The target is the DNA mismatch endonuclease Vsr from Alphaproteobacteria.

Target sequence: MMARVRSADTKPELVLRKALHAIGYRFRLHVRSLPGCPDIVMRKHKCAIFVNGCFWHGHADCKHFRIPKTRPEFWSAKIEANRERDTRAIEALLGYGWRVLVVWECATRSFQVDNLISIIAAWLQGIETNAELSSDGLSTNRRTRSGISSGEQETRR

Starting minibinder: QTYYEKLLKFLKNFSKYLSAKEIIKLVKKYVKDPKDPKSALKAAKKAVKEAKKKIKKSKLSKKEKRREIIMANAQLIAAQQLYKAYLASQ

Folding the sequences together gives this model.
Amino acid sequence: MMARVRSADTKPELVLRKALHAIGYRFRLHVRSLPGCPDIVMRKHKCAIFVNGCFWHGHADCKHFRIPKTRPEFWSAKIEANRERDTRAIEALLGYGWRVLVVWECATRSFQVDNLISIIAAWLQGIETNAELSSDGLSTNRRTRSGISSGEQETRR
Amino acid sequence: QTYYEKLLKFLKNFSKYLSAKEIIKLVKKYVKDPKDPKSALKAAKKAVKEAKKKIKKSKLSKKEKRREIIMANAQLIAAQQLYKAYLASQ
């Protein structure tokens, strides 16, 4: 019986990487030498892609994420630990000069495959260092420049 | 880099489908004011439309046409994101 839950090769991840490969992208999978062991690494674009399950990674404001009513303190603690680990991995990657994209499971359910890949390809061709792709589309406002989140940054406060 | 300069780099991505003359013609027709980001986005939308027409008429295989349409749509999404970033920087 499994000694632990495996997070690699999930159905959302398989859908995504098959489609990326079909249109000509090449990449490495589950790169253990990088923070967080990113699911898909494209060295040509110096980017790391995480394909996150919405429940296990606690996708905020997502209909696919609810803390279970049975033992909610246990699940809240587990999900928060996962979120903290994810944040540390993303920050480390960004600090090493990697670009990071998080693709949420809900995005793989909400978009037709060709549209999903067009959005990812657009991000790959751009200059944004960190983005998330959810059922609401691509969000690129996080950590774009001086490390201050919000829409515009002109001076220090 | 200005928004206009970034848009011109974007339009170069269509050089495999549109000649330099066609690209210049689109810029002249739709970019009336080089400082107007809406007109620049409109030129990008028209470039994508023209590229998709050429892809559909080409001798590419069905699989290759699907791939090139996906990539053309990616270019339009990139142009829209560039426009959104410009607006956020105002």

All structures and effects on binding are computed from a model's assessment of the interface, and none is measured.

The variant R67W/A74E/Q75F/Q81R is predicted to weaken binding severely. In the parent, here the starting design, all four positions lie on helix 4. Arg67 rests on target Ile23, Ala74 fits against Ser118, Ala121 and Ala122, Gln75 hydrogen-bonds to Gln125, and Gln81 grazes Leu138. The variant has no reliable pose. Burying a charge at position 74 is a plausible cause, but no swap can be singled out.

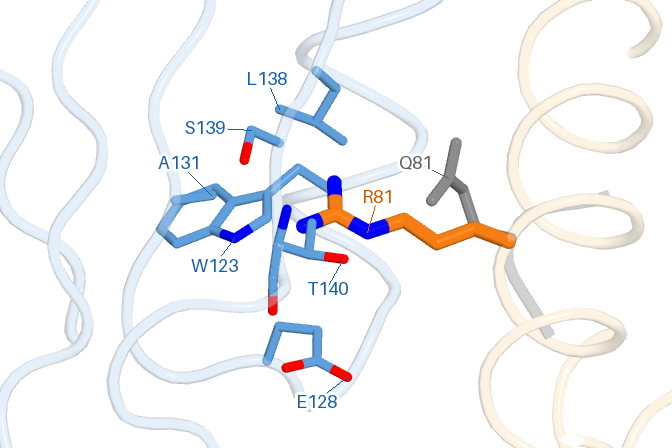
Q81R laid onto the parent's pose, with the old side chain gray, the new one orange and target residues, including Glu128, Leu138 and Thr140, blue. In every panel, a dashed line is a polar contact in that particular model; the description keeps to bonds found in a majority of the models.

R66G, also on helix 4, is strongly disfavored by the calculation. The parent's Arg66 lies against target Asp114 and forms a salt bridge with it, whereas glycine keeps no lasting contact. Losing the charge pair probably accounts for much of the cost, and glycine may also loosen the helix.

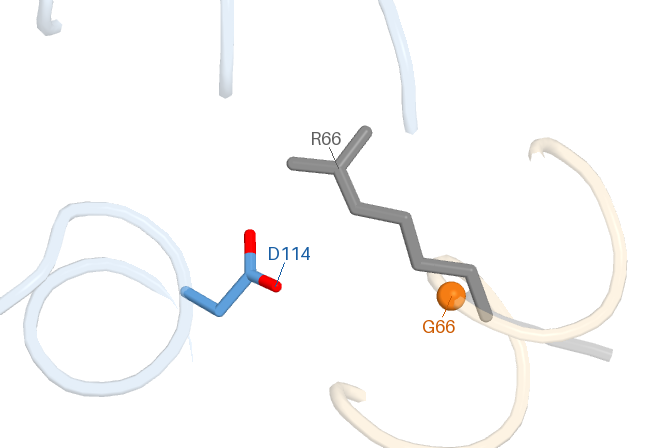
R66G beside target Asp114.

I77Y leaves predicted binding about the same, and the parent stays. Binder Ile77, farther along helix 4, covers target Ser118, Ile119 and Ala122. In a shifted pose, tyrosine gives up Ser118 but reaches Leu138 and hydrogen-bonds to its backbone, so gain and loss appear to cancel.

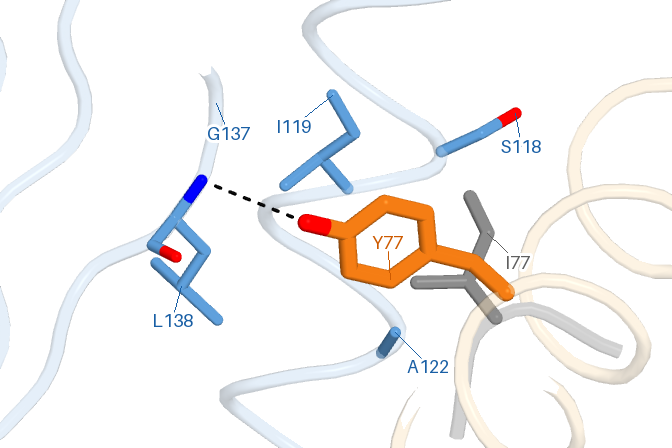
I77Y with target Ser118, Ile119, Ala122 and Leu138.

The swap R67M is predicted to diminish binding. Arginine leans on target Ile23, while methionine only brushes it. A more hydrophobic side chain seems to offer little if it sits less closely against its nonpolar partner.

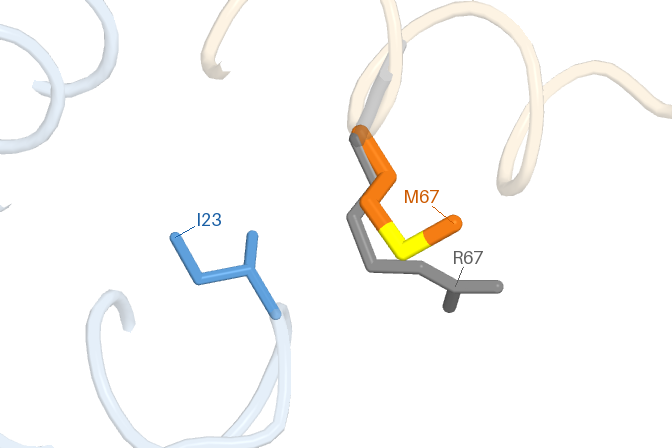
R67M next to target Ile23.

R67F/A74H/I77Y/A78G is heavily disfavored by the calculation. The parent's contacts with target Ile23 and the helix bearing Ser118 and Ala122 give way to an uncertain placement of the binder. Since I77Y alone is tolerated, suspicion falls on the other swaps or their combination. Histidine may crowd position 74, and glycine removes the methyl group with which binder Ala78 meets target Ala122.

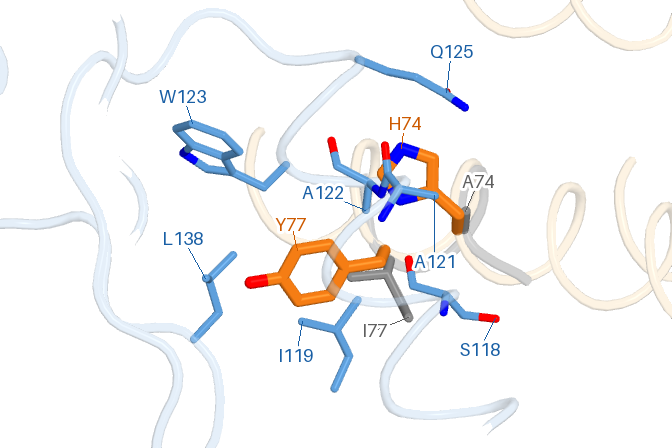
A74H and I77Y laid onto the parent's pose, near target Ser118, Ile119, Ala121 and Ala122.

With I77M, binding is predicted to weaken. Methionine still meets target Ser118 and Ile119 but loses Ala122. Its flexible, unbranched chain may cover this patch less fully than isoleucine does.

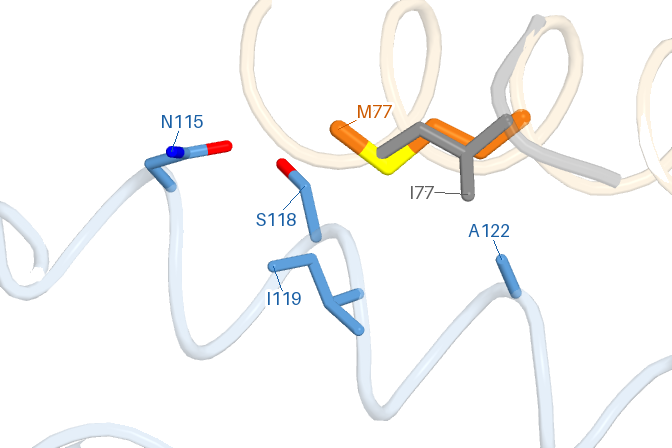
I77M with target Ser118, Ile119 and Ala122.

L18F/E64K/I77T/L82V is predicted to diminish binding. Binder positions 18, on helix 2, and 64 and 82, on helix 4, make no persistent target contact before or after. Thr77 keeps target Ile119 and Ala122 but loses Ser118. Its smaller nonpolar surface is a likely contributor, although the other swaps could act through the fold.

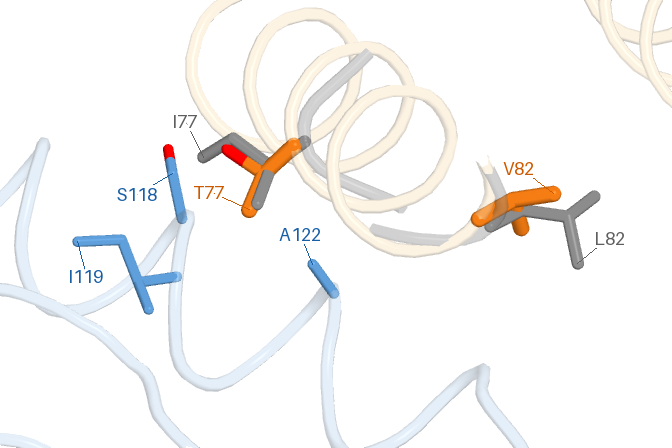
I77T and L82V, shown with target Ser118, Ile119 and Ala122.

L76A is predicted to strengthen binding, and this variant becomes the parent. Neither leucine nor alanine at this helix 4 position engages the target steadily, so direct contacts do not explain the gain. The smaller residue may change how the helix settles against the rest of the binder.

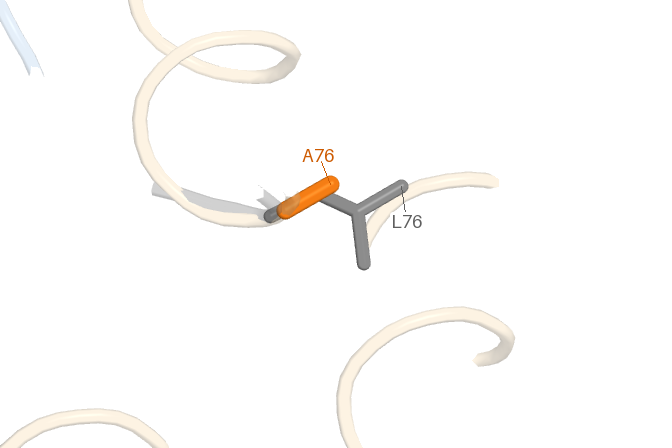
L76A, with no target residue near enough to be drawn.

A74Y is predicted to diminish binding sharply. Alanine nestles against target Ser118, Ala121 and Ala122, and with tyrosine the model finds no dependable arrangement. The two helices apparently approach too closely to admit a ring. Crowding would also fit the earlier variants that put glutamate or histidine here.

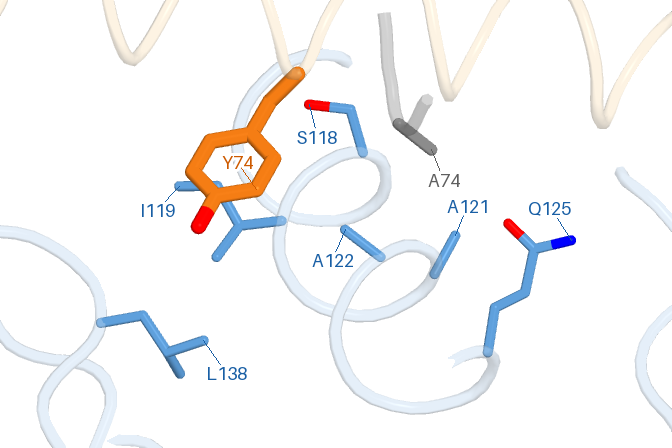
A74Y among target Ser118, Ala121, Ala122 and Gln125.

The combination K63W/R66N/I77Y/A78Y is disfavored by the calculation. Trp63 loses the lysine's faint contact with target Ala22, and Asn66 holds target Asp114 by a hydrogen bond in place of a salt bridge. Both tyrosines lose target Ala122, with Tyr77 keeping Ser118 and Ile119, and Tyr78 turning to Gln125 and Gly126. The new contacts seem not to repay these losses, though the cost cannot be divided among the swaps.

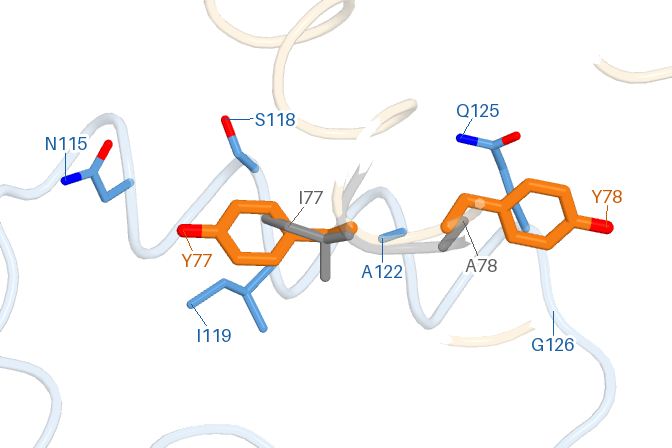
I77Y and A78Y with target Ser118, Ile119, Ala122, Gln125 and Gly126.

For R66E/R67K/Q75R/I77V, the prediction is much weaker binding. In the parent, Arg66 pairs with target Asp114, Arg67 now hydrogen-bonds to the backbone of target Ile23, Gln75 bonds to target Gln125, and Ile77 covers its usual patch. The variant cannot be placed with confidence. Repulsion between Glu66 and Asp114 is a reasonable suspect, but it is not tested alone.

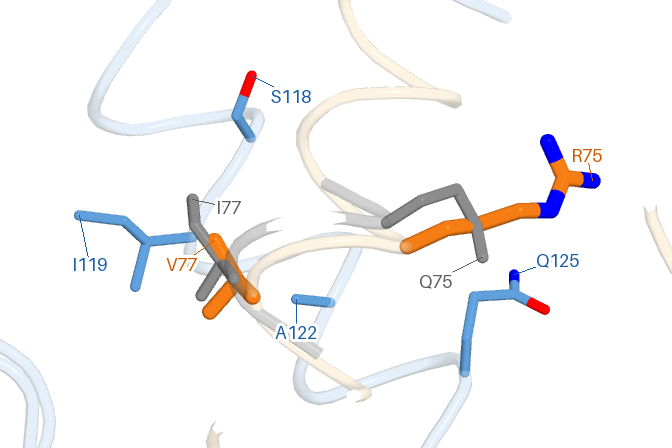
I77V and Q75R near target Ser118, Ile119, Ala122 and Gln125.

I77S is predicted to weaken binding greatly. Of isoleucine's contacts with target Ser118, Ile119 and Ala122, serine retains only a glancing one with Ala122. Taken with the tolerated tyrosine and the milder loss with methionine, this suggests that position 77 needs ample nonpolar surface of a suitable shape.

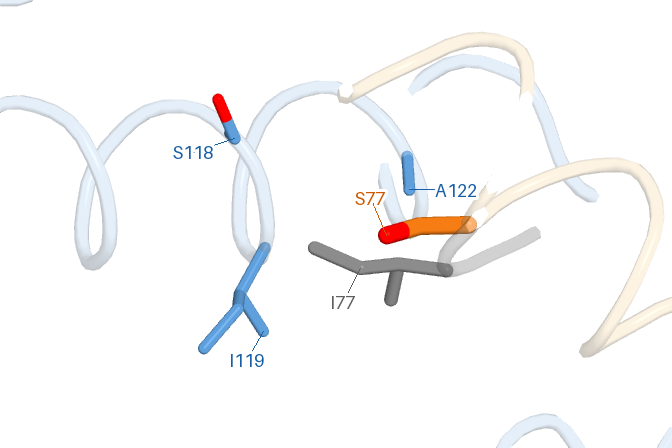
I77S facing target Ser118, Ile119 and Ala122.

F10I/Y17W/K54I/Q81F is predicted to boost binding, and all four swaps pass into the parent. Position 10 on helix 1, position 17 in the following loop and position 54 on helix 3 have no sustained target contact in either design. Gln81 lies against target Leu138 in the outgoing parent, and Phe81 keeps that contact while adding Ala122. An aromatic ring suits these nonpolar neighbors, but the gain belongs to the group as a whole.

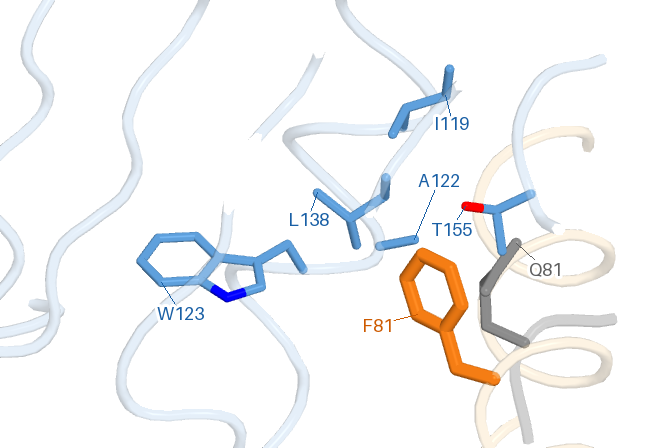
Q81F with target Ile119, Ala122, Trp123 and Leu138.

L18P is favored by the calculation and is carried forward. Neither leucine nor proline holds on to the target, yet nearby binder residues gain hydrogen bonds to the target's backbone: Asn13 to Gln125, Lys16 to Gly24 and Trp17 to Ile23. Proline restricts the main chain and is often comfortable at the start of a helix. Here, at the head of helix 2, it may set the preceding loop in a shape that matches the target.

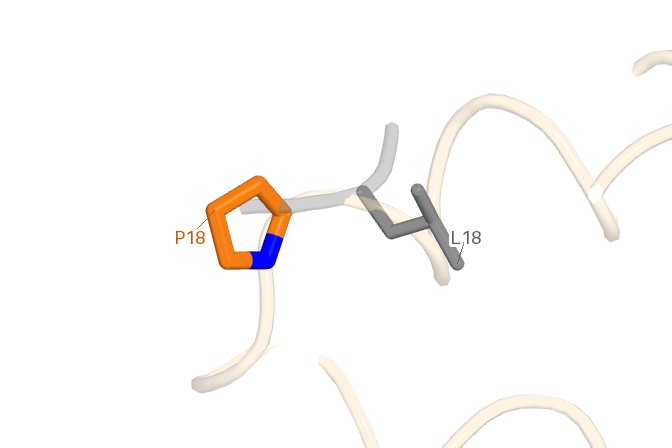
L18P, with the old binder laid onto the new pose and no target residue close enough to be drawn.

I10F/R66K/I70Q/I77L is predicted to weaken binding. The binder adopts a different pose, in which position 10 moves from target Gly126 to Ala121, Ala122 and Gln125. Lys66 loses target Asp114 despite keeping a positive charge, and Leu77 leaves the target helix for Leu138. The parent's Ile70 sits among target Ile23, Asp114, Ile117 and Ser118, with a backbone hydrogen bond to Ser118, whereas Gln70 meets Phe111 instead. A polar amide probably suits that site poorly, but the rearrangement obscures each swap's share.

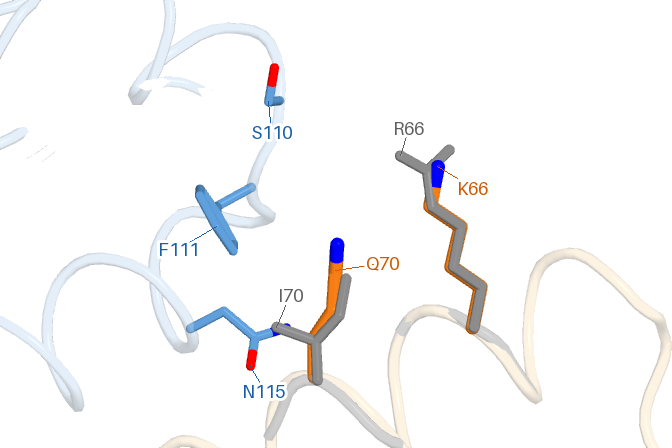
I70Q and R66K, with the old binder laid onto the new pose, near target Ser110, Phe111 and Asn115.

M71L makes no appreciable difference to predicted binding, so the parent keeps methionine. This helix 4 side chain trades target Ala121 for Ile23, apparently exchanging one nonpolar contact for another of similar worth.

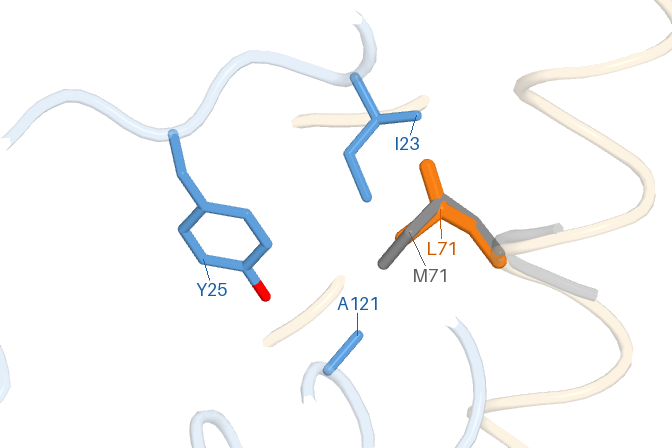
M71L with target Ile23, Tyr25 and Ala121.

F14S/I70H/I77S/A85Y is predicted to diminish binding drastically. In the parent, Phe14 lies against target Gln125, Ile70 and Ile77 grip the target helix, and Ala85 skims target Glu128. No trustworthy pose emerges for the variant. I77S is already very costly alone in an earlier parent, and replacing the nonpolar side chains at 14 and 70 may add to the damage.

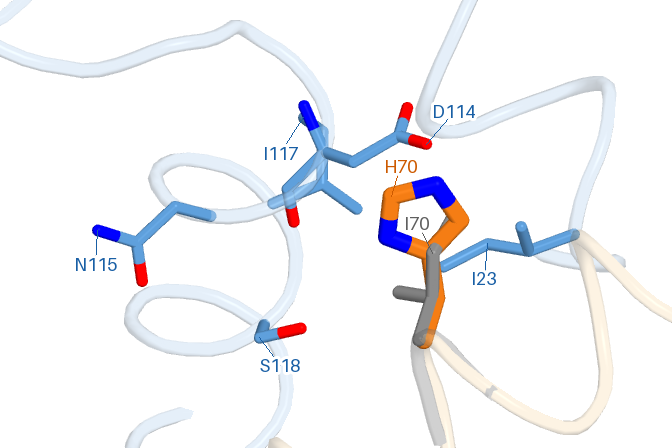
I70H laid onto the parent's pose, among target Ile23, Asp114, Ile117 and Ser118.

The best design overall is the parent established by L18P. It carries F10I/Y17W/L18P/K54I/L76A/Q81F, has a confidently modelled interface and is predicted to bind far better than the starting design.

Final sequence: QTYYEKLLKILKNFSKWPSAKEIIKLVKKYVKDPKDPKSALKAAKKAVKEAKKIIKKSKLSKKEKRREIIMANAQAIAAQFLYKAYLASQ

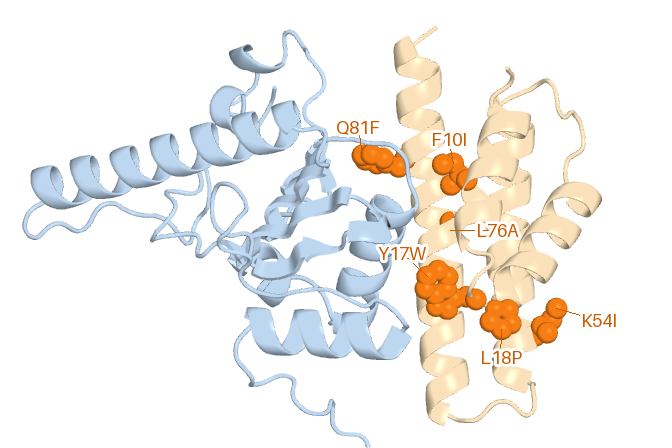
The whole final complex, with the target pale blue, the binder pale orange and the side chains that differ from the start as orange spheres.

The predictions favor a binder that lays helix 4 closely along the target helix running from Asp114 to Gln125. On the binder, this calls for arginine at 66 to pair with target Asp114, arginine at 67 against target Ile23, and nonpolar side chains at 70, 71 and 77. Isoleucine is retained at 70, methionine or leucine serves at 71, and isoleucine or tyrosine at 77. Alanine suits the tight approach at 74 and probably at 78, although 78, like 70, is changed only alongside other positions.

Around that core, the favored design has alanine at 76 and phenylalanine at 81, which finally rests on target Glu128, Leu138 and Thr140. Binder Ile10, Asn13 and Phe14 meet target Gln125 and Gly126, and with proline at 18, binder Lys16 and Trp17 hydrogen-bond to the target's backbone at Gly24 and Ile23. The calculations argue against bulk at 74, a small polar residue at 77, methionine at 67 or 77, and loss of the salt bridge at 66.